Biochemist: The surface this nanobody is modelled to cover is a mostly helical patch on the anti-sigma F factor antagonist from Clostridia.

The target sequence is MLLNTVTMDGSLVVKVKGELDLLTAETFRNLVERELNRGRAQNLILDMEHVSFIDSSGLGVILGRYRRIREQGGTMAIVGVKPHVKRILELAGIMGIIKIYEETDQALADVN

The starting nanobody, numbered sequentially along its chain, is EVQLVESGGGLVQAGGSLRLSCVASGISSLSDLMAWYRQPPGNERDWVATIAGDEKVYADSVKGRFTVSRDNAKNTLYLQMNSLEPEDTATYYCWDLEYEIWGQGTLVTVSS

A model of the two together, with the target as the first chain:
């Protein structure tokens, strides 16, 4: 799993490449929490364009970041979900609480 | 075989409360990621709540009124429903992401 982060206009953009699963979930959680604790971003944009697989551990860390962002008054968005991953997000109810966009610029415009 | 069995549904007056149970059998412990859905008469199945580890997320229509919880010693997932409204009338289902299975459902009818 590869992670890249950038803060843009009060939003933390996290790009994930590979799998969000039992083996990678804690690394993802720790990085995102560390970046949010710097206090530079109110919103979180999760770019999943290159995510190939997600399991219950990956869903759990996404939901944990959603709760964290909501508690601080921000908005969370997801970008670039492959069809297989989108189905898993739908079945877990994620699309009822987190908006999914095709492109990062769309999400940035909406959360700001 | 893994099975989920919902119970606790029934007829209740508006403003009342019910607690739904979902008992898992054929496994030694509840899955980390589970959810409640509901299907109103003549409508599609709607997401209600998700529990992922210690994290809980709710649909806006039930937030503040419904609480999801689990008792791992009893392999049981609960949905506490308070301040019930006629619009909450539905068959309620529990869902397990890891086994990709649904329960049989339990009918909740809220009368005015």

Structural biologist: The patch spans helices and adjoining loops, though the starting nanobody has no reliable placement on it. All structures and changes in binding here are predictions, not measurements.

Biochemist: How does E55G+L97F, in CDR2 and CDR3, compare with the start?

Structural biologist: It scores below it. One mutation removes an acidic side chain and the other adds an aromatic ring, but neither design docks convincingly, so contacts offer no explanation.

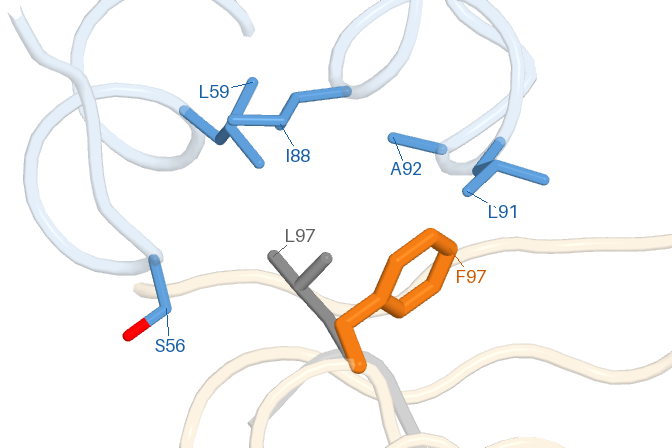
L97F near target S56, L59 and L91, with the old side chain gray, the new one orange and target residues blue. In every panel, a dashed line is a polar contact in that particular model; the discussion ignores those that don't recur across predictions.

Biochemist: What about E98S in CDR3?

Structural biologist: It scores about level with the start. The small, neutral serine brushes target S56, with no evident benefit.

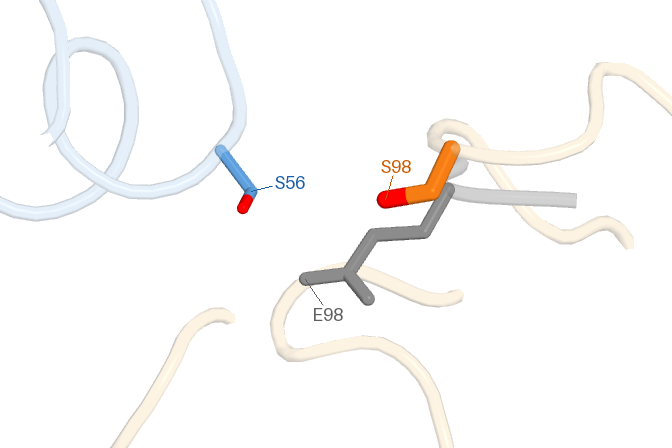
E98S beside target S56.

Biochemist: And E98N at the same position?

Structural biologist: Again the score is essentially unchanged, and the placement is uncertain. The negative charge here seems dispensable in this background.

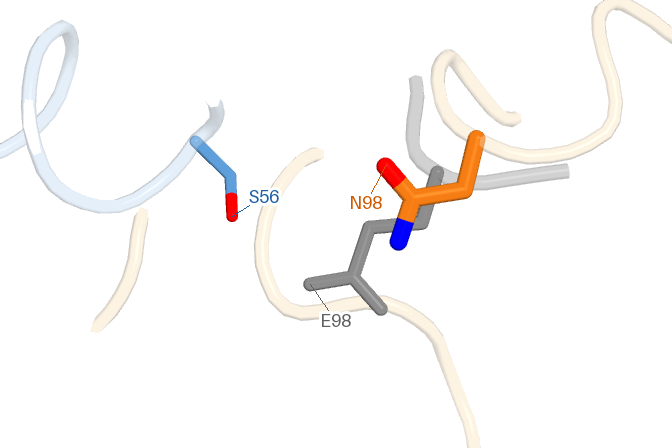
E98N with target S56.

Biochemist: What does V57N do in CDR2?

Structural biologist: That design scores below the start. A hydrophobic side chain becomes polar, but without a dependable pose I cannot point to a lost contact.

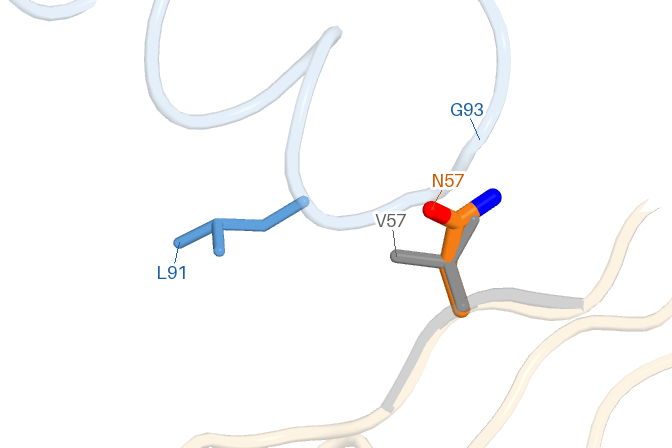
V57N near target L91 and G93, with the old binder laid onto the new pose.

Biochemist: And its neighbour, with Y58R?

Structural biologist: It scores roughly the same as the start. Trading a ring for a positive charge leaves the docking unresolved.

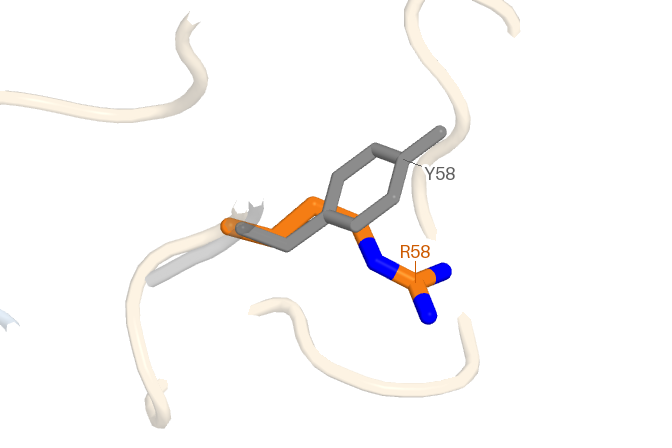
Y58R, with no target residue close enough to be drawn.

Biochemist: How does L97Q fare in CDR3?

Structural biologist: It scores on a par with the start. The polar glutamine finds no lasting partner on the target.

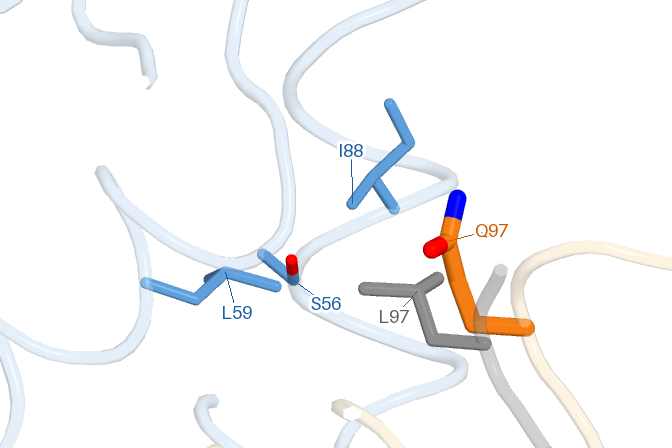
L97Q with target S56, L59 and I88.

Biochemist: What happens with A35V in CDR1?

Structural biologist: It scores above the start and becomes the running best. The nanobody now has a defined pose, with V35 lightly touching target L91 and A92. The two extra methyl groups may improve the fit against that hydrophobic spot or steady the nanobody's own face.

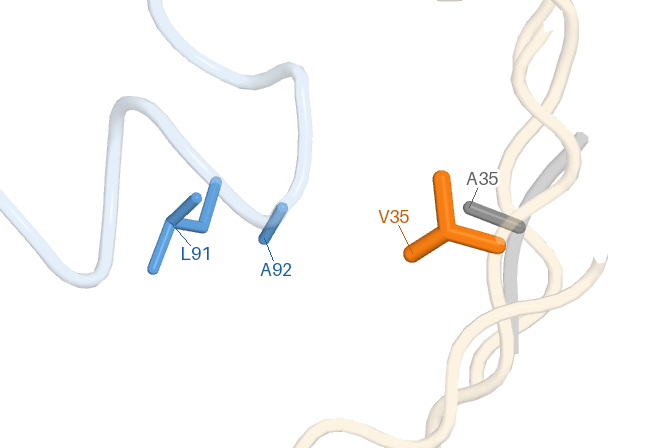
A35V beside target L91 and A92.

Biochemist: Building on A35V, what does E55F do in CDR2?

Structural biologist: It scores below the running best. E55 lies against target L63 and G64 and forms a salt bridge with target R67. Phenylalanine cannot supply that charge pairing, and the pose becomes uncertain, so the bridge may help anchor this version of the nanobody.

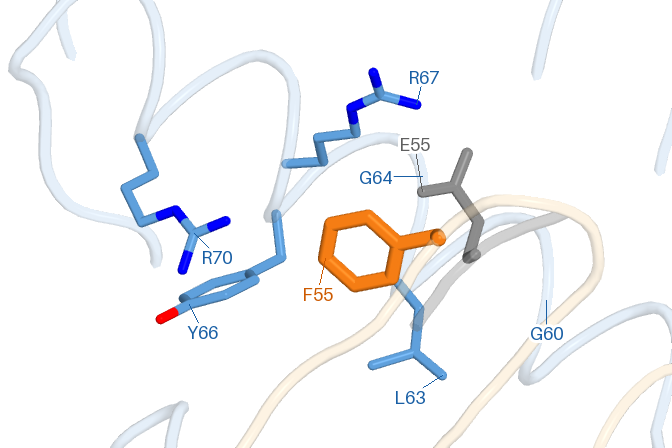
E55F with target L63, G64 and R67.

Biochemist: What about D32H+L33Y in CDR1?

Structural biologist: The pair scores below the running best. D32 only grazes target S56, while L33 nestles against target S56, L59 and A92. With two rings in their place, no clear pose remains. Tyrosine could be too bulky there, though the histidine may contribute.

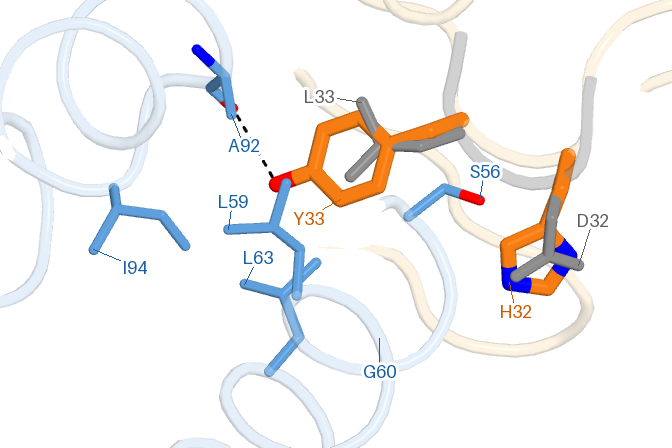
D32H+L33Y near target S56, L59 and A92.

Biochemist: And V35D+L97F, in CDR1 and CDR3?

Structural biologist: That scores far below the running best. V35's light contact with target L91 and A92 and L97's contact with target S56 give way to uncertain docking. A charge beside hydrophobic residues is probably costly because it must shed water, but I cannot separate that from the added ring.

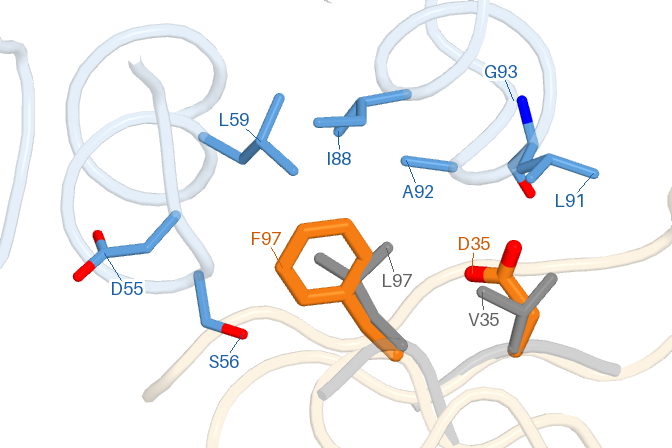
V35D+L97F near target S56, L91 and A92, with the variant laid onto the earlier design's pose.

Biochemist: How does E55D+E98P do, in CDR2 and CDR3?

Structural biologist: It scores below the running best. The shorter D55 keeps the salt bridge to target R67 but rests on target G60 instead of L63 and G64. Proline loses E98's hydrogen bond to target S56.

Elsewhere, binder D60 pairs with target R70, binder L97 moves from target S56 to L91 and A92, and binder L33 leaves target A92. Keeping the bridge is apparently not enough amid this reshuffling.

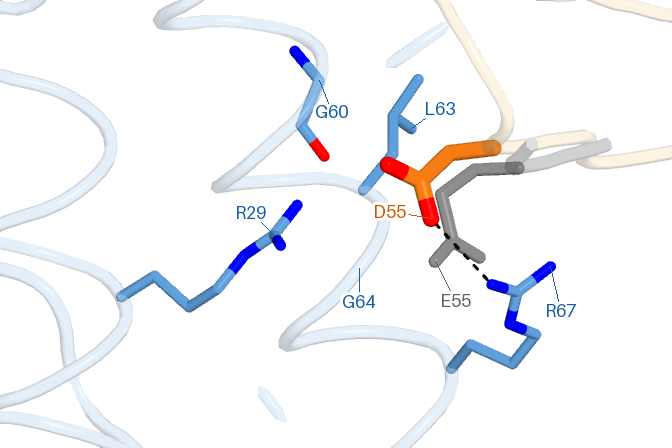
E55D with target G60, L63, G64 and R67.

Biochemist: What comes of L33F+L97I, in CDR1 and CDR3?

Structural biologist: This design scores below the running best. Both leucines touch target S56, and L33 also reaches target L59 and A92, but their replacements have no reliable pose. Both remain hydrophobic, so shape is a likely issue, perhaps the ring at 33.

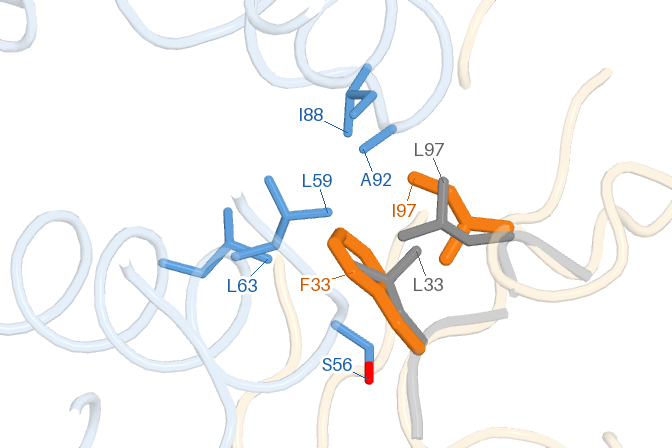
L33F+L97I near target S56, L59 and A92.

Biochemist: And L33T+V57I, in CDR1 and CDR2?

Structural biologist: It scores far above the running best and takes its place. T33 keeps leucine's contact with target L59, gives up target A92, and makes two hydrogen bonds to target S56, one involving backbone. Threonine's hydroxyl and methyl plausibly suit a spot where serine adjoins leucine.

I57 keeps valine's contacts with target L63 and I97 but not Y66. Binder T50 now rests on target A92, while binder E98 loses its bond to target S56. The new hydrogen bonds are an attractive explanation, but neither mutation is tested alone.

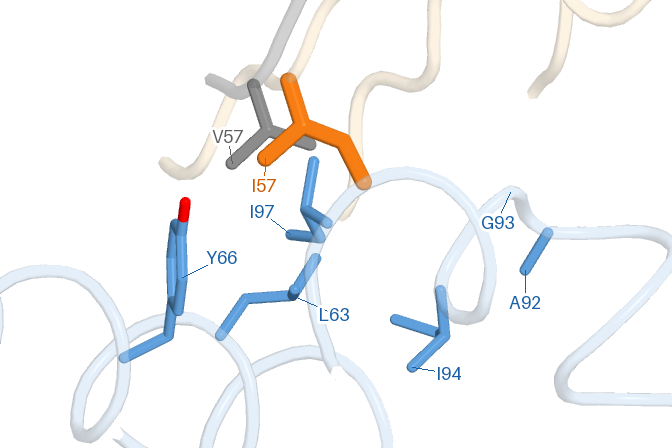
V57I with target L63, Y66 and I97.

Biochemist: With those carried forward, what about D32T+V35A+A52S+Y58L, across CDR1 and CDR2?

Structural biologist: It scores below the running best. T32 sits more firmly on target S56 than aspartate does. S52 skims target S56 and L59 as well as alanine's neighbours, G60 and L63. L58, like tyrosine, just reaches target I97.

Binder E98 regains its bond to target S56, but A35 grazes only target L91, no longer A92, and binder T33 loses target L59. Poorer hydrophobic packing may outweigh the gains, which would fit the earlier benefit of A35V.

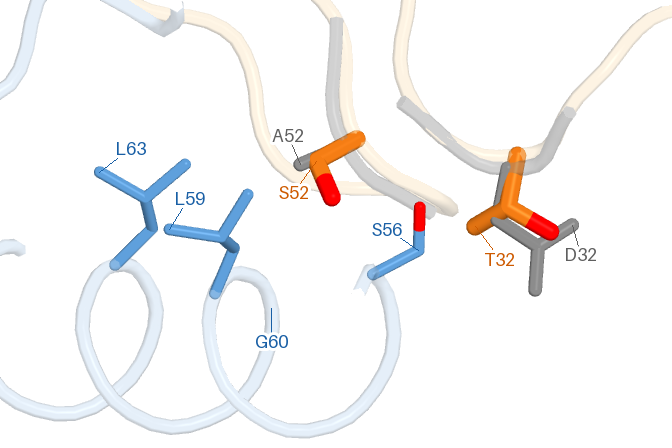
A52S and D32T near target S56, L59, G60 and L63.

Biochemist: How about G53F+D54E+E55F in CDR2, together with E100Q in CDR3?

Structural biologist: G53F+D54E+E55F+E100Q scores above the running best and replaces it. Positions 53 and 54 go from no stable contact to F53 lying on target S56 and S57 and E54 brushing target R67. F55 gives up the salt bridge but covers target G60, L63, G64 and R67. Glycines leave a helix surface open, which can suit a flat ring.

Q100 swaps a salt bridge with target R87 for a slight touch on target I88. Binder W102 gains target L91, and binder K63 no longer sits near the like-charged target R70. Binder W47 loses target I97, and binder L97 loses target S56.

Added packing may outweigh both lost bridges. Since E55F alone scores below its earlier parent, its value probably depends on the accompanying residues.

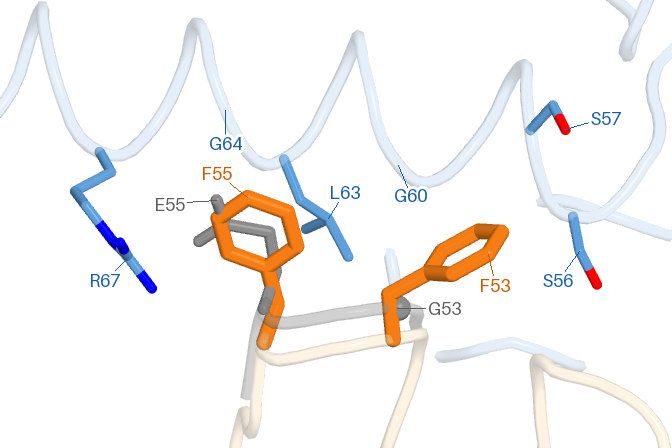
E55F and G53F with target S56, S57, G60, L63, G64 and R67.

Biochemist: From that design, what does T33K+F55P do, in CDR1 and CDR2?

Structural biologist: It scores far below the running best, with no trustworthy pose. Long, charged lysine is unlikely to reproduce T33's bonds to target S56 and its fit against target L59. Proline removes the ring covering target G60 through R67 and constrains the loop. Either could be responsible.

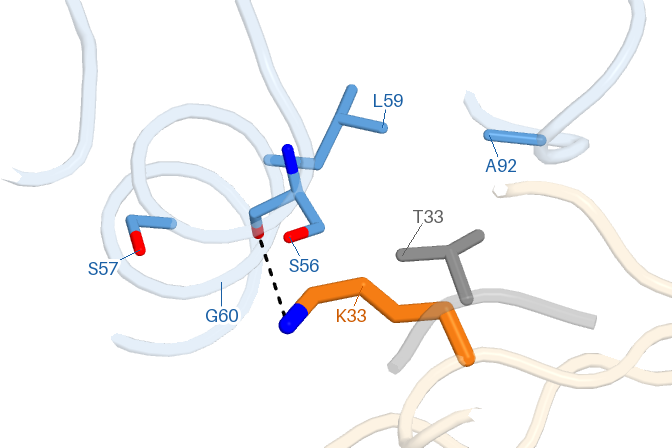
T33K near target S56, L59 and A92.

Biochemist: And V35Y in CDR1, combined with T50F+F55L+I57F in CDR2?

Structural biologist: V35Y+T50F+F55L+I57F scores far below the running best, and the nanobody docks differently. Where V35 only grazes target L91 and A92, Y35 presses on A92 and hydrogen-bonds to its backbone. T50 loses those same two interactions, as F50 sits on target G93.

L55 shifts to target Y66, R67 and R70, leaving G60, L63 and G64. F57 keeps target I97 but trades L63 for Y66. Three new rings may be too much bulk for the previous fit.

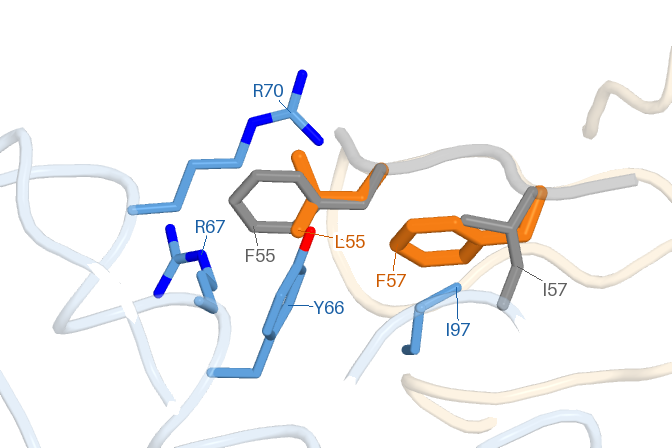
F55L and I57F with target Y66, R67, R70 and I97, with the old binder laid onto the new pose.

Biochemist: What about T50E alone, in CDR2?

Structural biologist: It scores far below the running best, and the placement turns unreliable. T50 rests on target A92 and donates a hydrogen bond to its backbone. Glutamate normally cannot donate that bond, and it would bring a longer, charged side chain into largely hydrophobic surroundings.

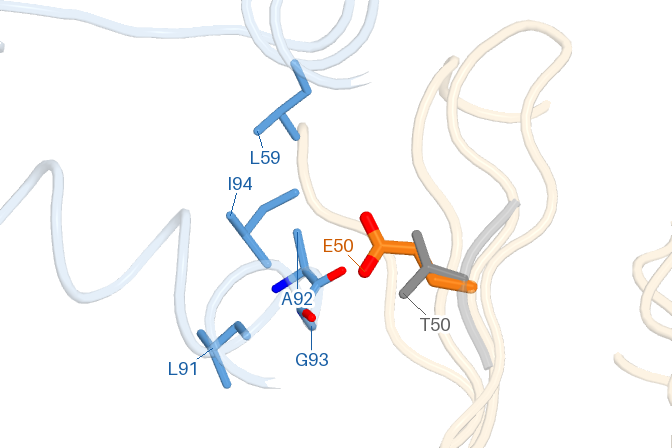
T50E near target L91, A92 and G93, with the variant laid onto the earlier design's pose.

Biochemist: How does V35I+A52P+F53Y+L97P fare, across all three CDRs?

Structural biologist: It scores far below the running best and has no clear pose. In the running best, V35 grazes target L91 and A92, A52 grazes target L63, F53 lies on target S56 and S57, and L97 meets target D55 and L59. The two prolines could distort their loops, but the larger residues at 35 and 53 may also matter.

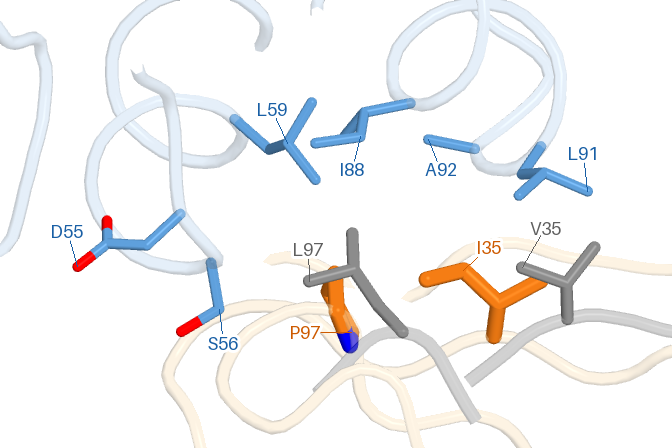
L97P and V35I near target D55, L59, L91 and A92.

Biochemist: Which design is best overall?

Structural biologist: The one carrying L33T+A35V+G53F+D54E+E55F+V57I+E100Q. It scores far above the start, and its predicted interface is confident.

Its sequence is EVQLVESGGGLVQAGGSLRLSCVASGISSLSDTMVWYRQPPGNERDWVATIAFEFKIYADSVKGRFTVSRDNAKNTLYLQMNSLEPEDTATYYCWDLEYQIWGQGTLVTVSS

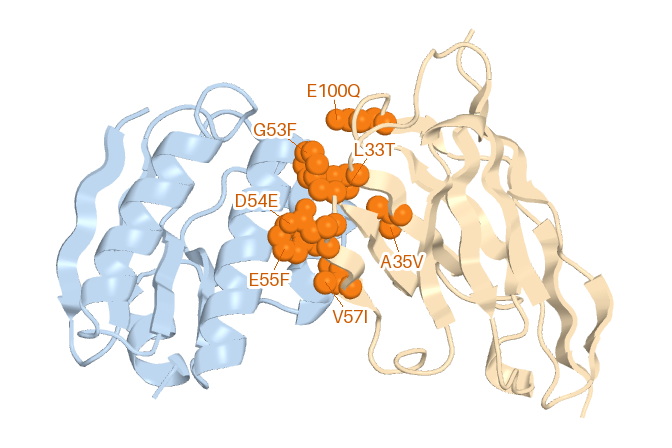
The whole final complex, with the target pale blue, the binder pale orange and side chains that differ from the start as orange spheres.

Biochemist: So what does this target want from a binder?

Structural biologist: The predictions favor close hydrophobic packing with a few well-placed hydrogen bonds. Small hydroxyl-bearing residues suit binder positions 33 and 50, where threonines bond to target S56 and the backbone of target A92. Valine suits 35. In combination, phenylalanines at 53 and 55 cover the target helix from S56 to R67, while aliphatic I57 meets target L63 and I97, and binder L97 meets target D55 and L59.

The binder's unchanged aromatic residues complete the interface. Y37, W95 and W102 surround target L91, Y37 also bonds to the backbone of target E90 and L91, and W47 lies on target G93 and G96.

The predictions disfavor glutamate at binder position 50 and asparagine at 57. Less certainly, because these come in combinations, they argue against rings or lysine at 33, aspartate or anything bigger than valine at 35, a ring at 50, and prolines in CDR2 or CDR3. Salt bridges appear exchangeable when enough packing takes their place.